Q: What is the target?

A: A gelsolin-like domain-containing protein from birds (Neognathae), possibly a single domain of it.

Q: Here is the target sequence: MDLSEVARSCPFNQSLLCPDDCFVLDTGAGGKVYVWKGRKANEQERQAALSVAEQTISRMGYSPHTQVEILPQGRETPLFKQFFSSWK

And the starting binder, a nanobody: QVQLVESGGGLVQAGGSLRLSCAASGFTSSDYYAAWYRQAPGKEREWVAAIDSDGGDTKYADSVKGRFTISRDNAKNTVYLQMNSLKPEDTAVYYCYVEQGFAYWGQGTQVTVSA

In silico complex, binder last:
Amino acid sequence: MDLSEVARSCPFNQSLLCPDDCFVLDTGAGGKVYVWKGRKANEQERQAALSVAEQTISRMGYSPHTQVEILPQGRETPLFKQFFSSWK
Amino acid sequence: QVQLVESGGGLVQAGGSLRLSCAASGFTSSDYYAAWYRQAPGKEREWVAAIDSDGGDTKYADSVKGRFTISRDNAKNTVYLQMNSLKPEDTAVYYCYVEQGFAYWGQGTQVTVSA
């Protein structure tokens, strides 16, 4: 099982989004944290990604009201896609 | 405004049963993933059970399989956790968790199982 990865350097390559896994994107203070869920990610991987997102908010000292947005593969929003160099 | 309110916790003897409810309000539809988590004192929060938006896919942690049943009533926007054959190690604060666009947490309900 591959654990999710927190990334804060942009733009990113879409190939980081593996269907077998989850991806955590920290957009910085005053922003939100995204949890992208690959369609093949198992329940343990999904729970780990949520834990990573929450730990990131705490560790970085962001507001406790920081939103964690959940994006299933195939339902990504335009705002999320803007962090990637290209989107097919 | 989205709110999750848990109820049904309490004190019960080992072998007993409790049914937890999570009333969900402020969602635009019943299309949401729901789960129960629990956290015992001094422990990390752990996943217990999950149910998809149509109620057909349920999943359980190994420690509760066969004893706990997650269900939902979409007309009432309520998620349930039926807990049977309770053990002292089930003692924890139980949290309702919902995903619809964002992750949402309830404030928790205490379950205490005495020997």

Where do they meet?

A: On a patch of helix and strand. Numbering each chain sequentially, the binder's CDR3 residues G101 and A103 form backbone hydrogen bonds with target I70 and V68. Binder E99 makes a salt bridge to target K37, while binder Y97 and W105 rest against target L50. All structures and effects here are computed, not measured, each effect reflecting how a predicted interface is rated.

Q: Tell me what K59R/Y97I/G101N does to predicted affinity.

A: Lowers it sharply. Originally, binder K59 grazes target E43, Y97 covers target L50 and G101 pairs with target I70. The mutant cannot be placed reliably, so contacts don't reveal which mutation is responsible.

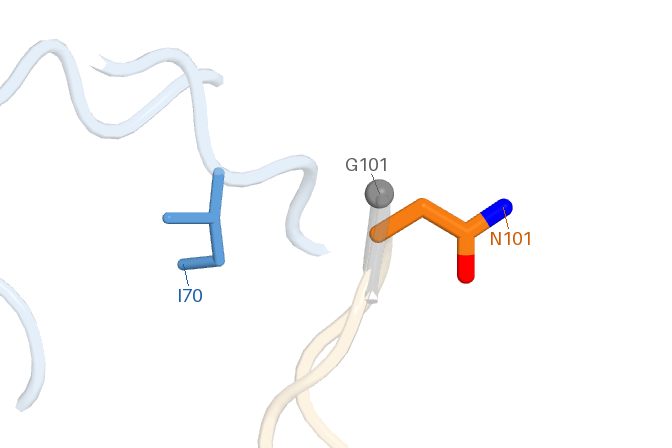
G101N near target I70, with the old side chain gray, the new one orange and target residues blue. Only one of the repeated predictions is pictured each time, with dashes for its possible hydrogen bonds; the text counts only contacts that most of the models share.

Q: What's the predicted effect of Y97V/G101N/F102Y on binding?

A: Positive, making this the current lead. V97 still touches target L50, and N101 keeps the backbone bond. Y102 lies against target Q67 and E69 as phenylalanine does, but brings a hydroxyl and a hydrogen bond to target K32. Binder Y37 also settles against target Q47 and L50, and binder K59 against target E43. No single mutation can take the credit.

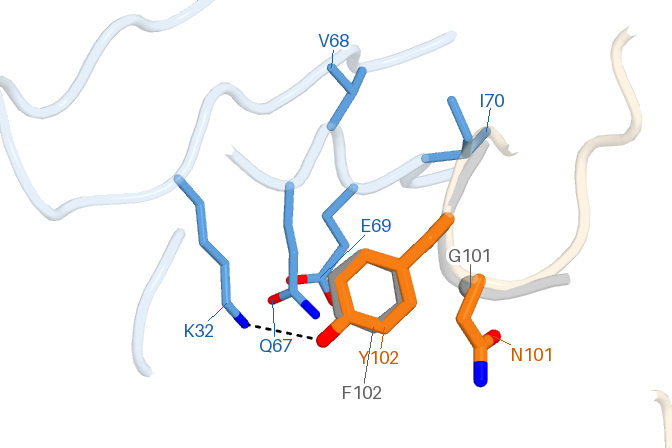
F102Y/G101N with target K32, Q67, E69 and I70.

Q: Is Y102W expected to reinforce the interaction?

A: No, to undermine it severely. Tryptophan is bulkier and lacks the hydroxyl suited to target K32, so it may fit poorly over target Q67 and E69. Its own contacts are uncertain.

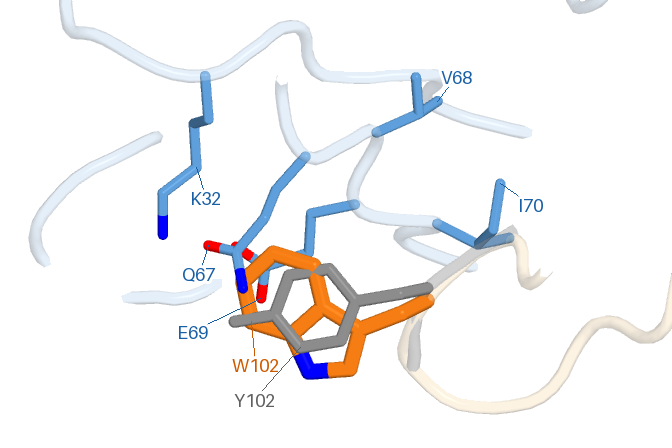
Y102W with target K32, Q67 and E69.

Q: Is D54G/E99H/N101L predicted to bind better than the current lead, worse, or the same?

A: Much worse, with no dependable binding arrangement. Binder D54 in CDR2 has no lasting contact, and N101 bonds through its backbone. E99H removes the negative charge facing target K37, a plausible but unisolated cause.

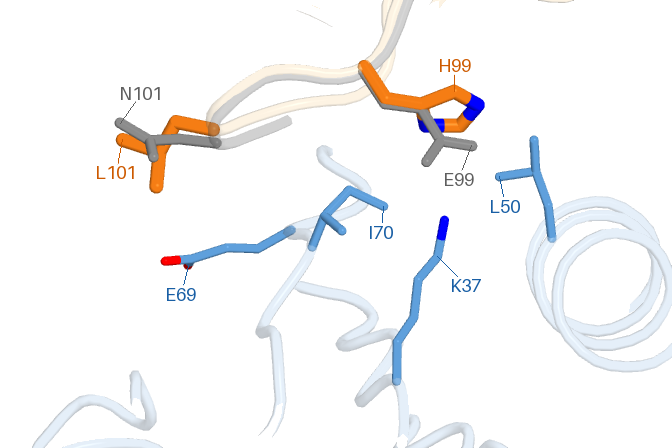
E99H/N101L with target K37, E69 and I70.

Q: Is Y33Q/Q100H/N101Q worse at binding in the predictions?

A: No, it's better, and becomes the current lead. Q101 keeps the backbone bond to target I70 and adds a hydrogen bond to target E69, perhaps through its longer reach. H100, like the glutamine it replaces, only brushes target I70. Binder position 33 in CDR1 loses its bond to target E43, and Y102 its bond to target K32, so contacts only partly explain the gain.

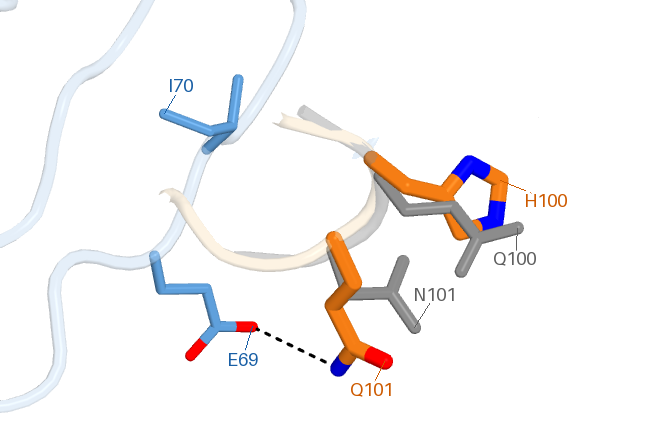
N101Q/Q100H beside target E69 and I70.

Q: Say whether E99D hurts or helps modelled binding.

A: Hurts, greatly. E99 both reaches target K37 and leans on target I70. Aspartate keeps the charge but is one carbon shorter, suggesting that reach matters, though no trustworthy structure confirms it.

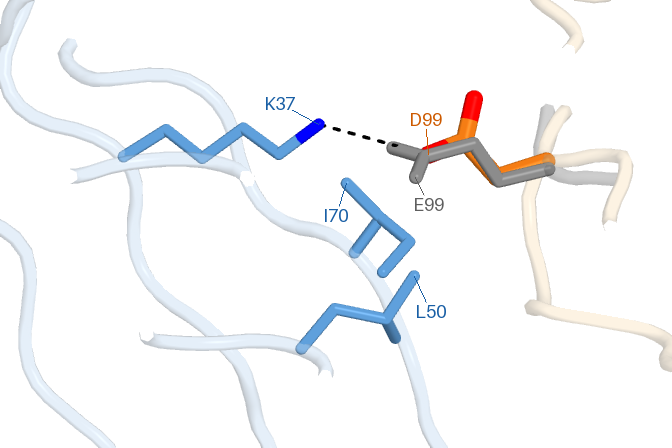
E99D with target K37, L50 and I70.

Q: What does A35T/A50Y/E99M do to predicted affinity?

A: Lowers it steeply, leaving the binder's placement unclear. Methionine cannot form the salt bridge to target K37. Both binder alanines skim target Q47, so larger replacements might also crowd that spot.

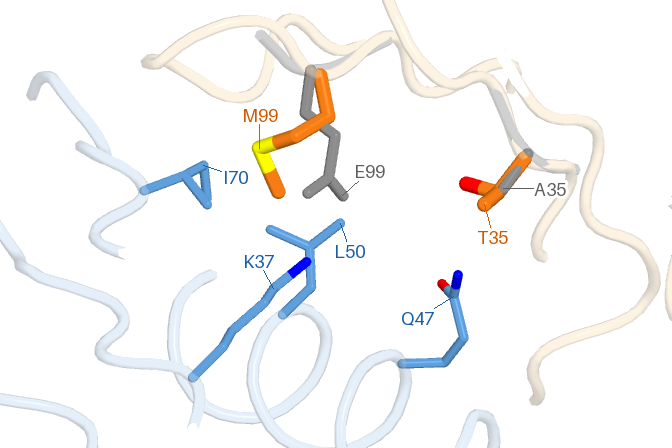
E99M/A35T with target K37, Q47 and I70.

Q: What's the computed effect of Q101L/Y102L/A103S on binding?

A: Strongly negative. The leucines remove a polar group beside target E69 and a ring lying over target Q67 and E69, while serine adds polarity by target V68. With the new contacts unresolved, any of these could contribute.

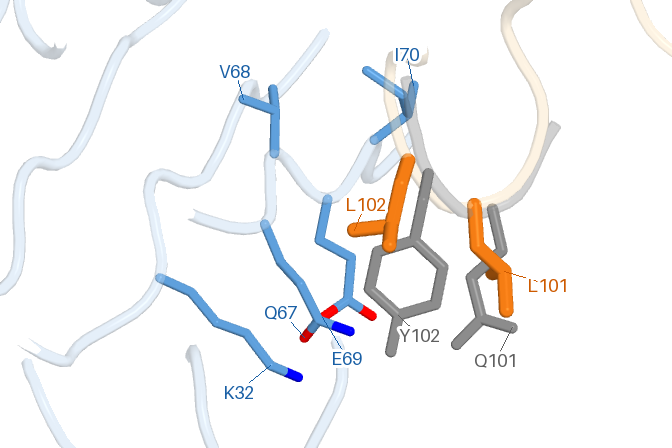
Q101L/Y102L with target Q67, E69 and I70.

Q: Is V97Y predicted to reinforce the interaction?

A: No, to undermine it. Either residue touches target L50, but with tyrosine, binder framework residue Y37 loses its hydrogen bond to the backbone of target Q47. The smaller valine may leave Y37 room to settle.

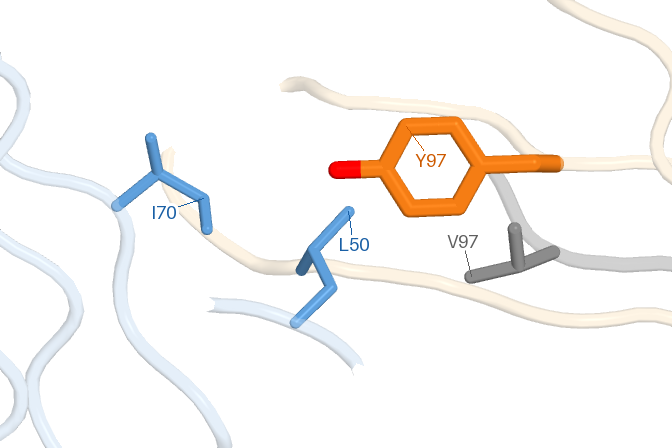
V97Y beside target L50 and I70.

Q: Is modelled binding better, worse or the same with E99D/Y102H/A103I?

A: Far worse, and no clear complex emerges. E99D is already damaging alone. Histidine also offers target Q67 and E69 a smaller ring, and branched isoleucine might obstruct the backbone pairing with target V68.

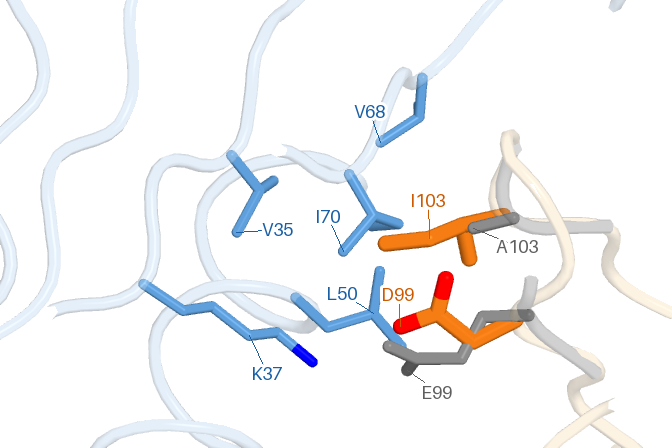
A103I/E99D with target V35, K37, V68 and I70.

Q: Is the Q101H mutant predicted to bind worse than the current lead?

A: No, better, and it is carried forward. H101 keeps the backbone bond to target I70 but gives up the bond to target E69, while binder Y102 regains its bond to target K32. Histidine may help position its neighbour.

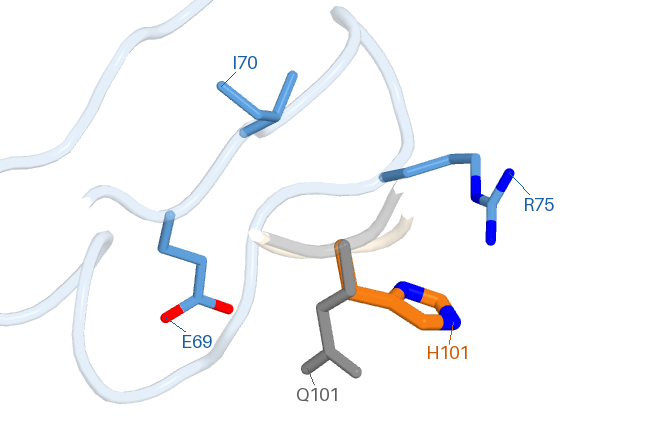
Q101H with target E69, I70 and R75.

Q: Does E99W hurt or help predicted binding?

A: Hurts badly. A large neutral ring replaces the acid paired with target K37. Lost charge and crowding near target I70 are both plausible, although the mutant's geometry is uncertain.

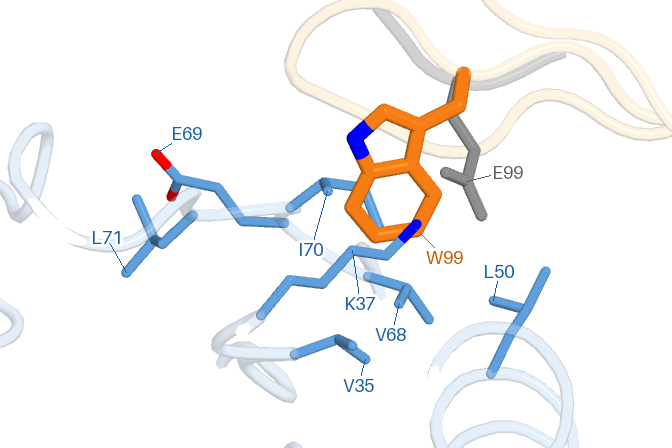
E99W with target K37, L50, V68 and I70.

Q: Tell me what A103S does to computed affinity.

A: Lowers it dramatically. Alanine pairs with the backbone of target V68 and nestles against that hydrophobic residue. A hydroxyl may be costly to bury there, but no reliable structure shows where it goes.

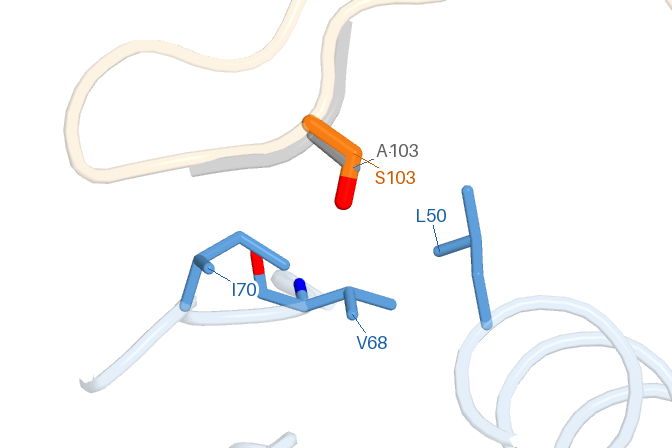
A103S with target L50, V68 and I70.

Q: What's the expected effect of A35M/V97I/E99K on binding?

A: Very negative, without a credible docked arrangement. Lysine would put a positive charge opposite target K37, probably turning attraction into repulsion. Extra bulk near target Q47 and L50 may contribute.

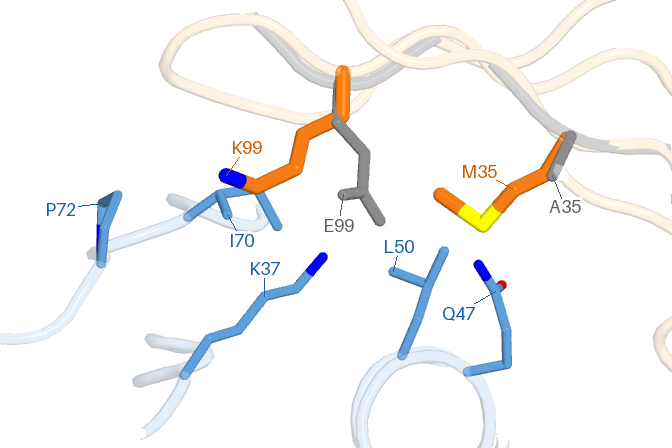
E99K/A35M with target K37, Q47 and I70.

Q: Is A50L/V97T/Y102H expected to reinforce the interaction?

A: No, to weaken it greatly. It removes the tyrosine bonded to target K32, adds polarity beside target L50 and enlarges a residue near target E43 and Q47. The new contacts are too uncertain to separate these effects.

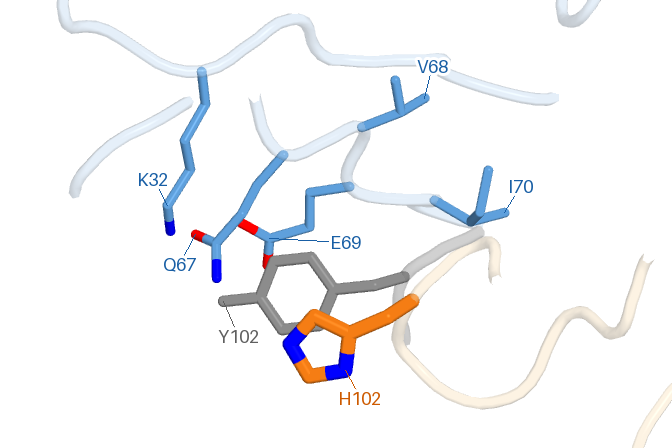
Y102H with target K32, Q67 and E69.

Q: Is predicted binding better, worse or the same with A50P/K59N/Y102D?

A: Much worse, with no settled placement. Aspartate replaces the ring against target E69 with a like charge. Asparagine may lose lysine's contact with target E43, and proline could distort CDR2.

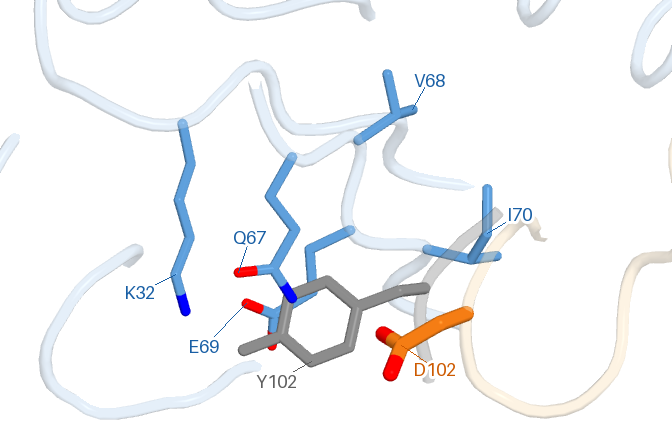
Y102D with target K32, Q67 and E69.

Q: Which design comes out best overall?

A: The one carrying Y33Q/Y97V/Q100H/G101H/F102Y. Its predicted binding is far better than the starting design's, with moderate confidence in the interface.

Its sequence is: QVQLVESGGGLVQAGGSLRLSCAASGFTSSDYQAAWYRQAPGKEREWVAAIDSDGGDTKYADSVKGRFTISRDNAKNTVYLQMNSLKPEDTAVYYCVVEHHYAYWGQGTQVTVSA

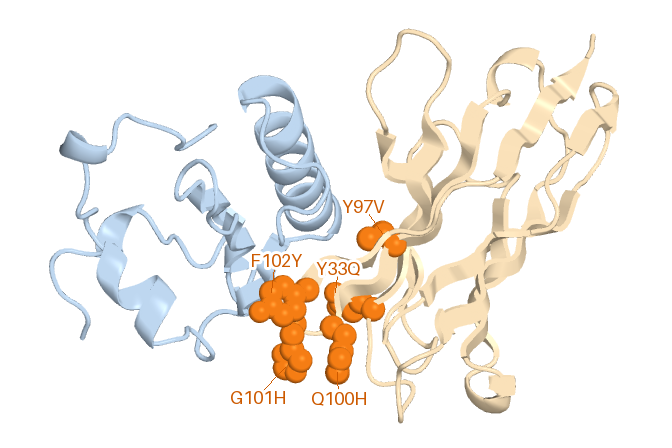
The final complex, with the target pale blue, the binder pale orange and side chains that differ from the start as orange spheres.

Q: What does this target want from a binder?

A: The predictions favor a CDR3 whose backbone pairs with target I70 and V68 through binder positions 101 and 103. Position 101 accepts several side chains, with histidine doing best, while 103 prefers alanine to serine. They also favor glutamate at binder 99 to reach target K37, tyrosine at 102 to cover target Q67 and E69 and bond to target K32, and a compact valine at 97 against target L50. Binder framework aromatics Y37, W47 and W105, never mutated here, cover the helical patch of target E43, Q47, L50 and E54.

They argue against shortening, neutralizing or reversing the acid at binder 99, and against tyrosine at 97, tryptophan at 102 or serine at 103. Larger residues at binder 35 and 50 are also suspect, though they appear only alongside other mutations.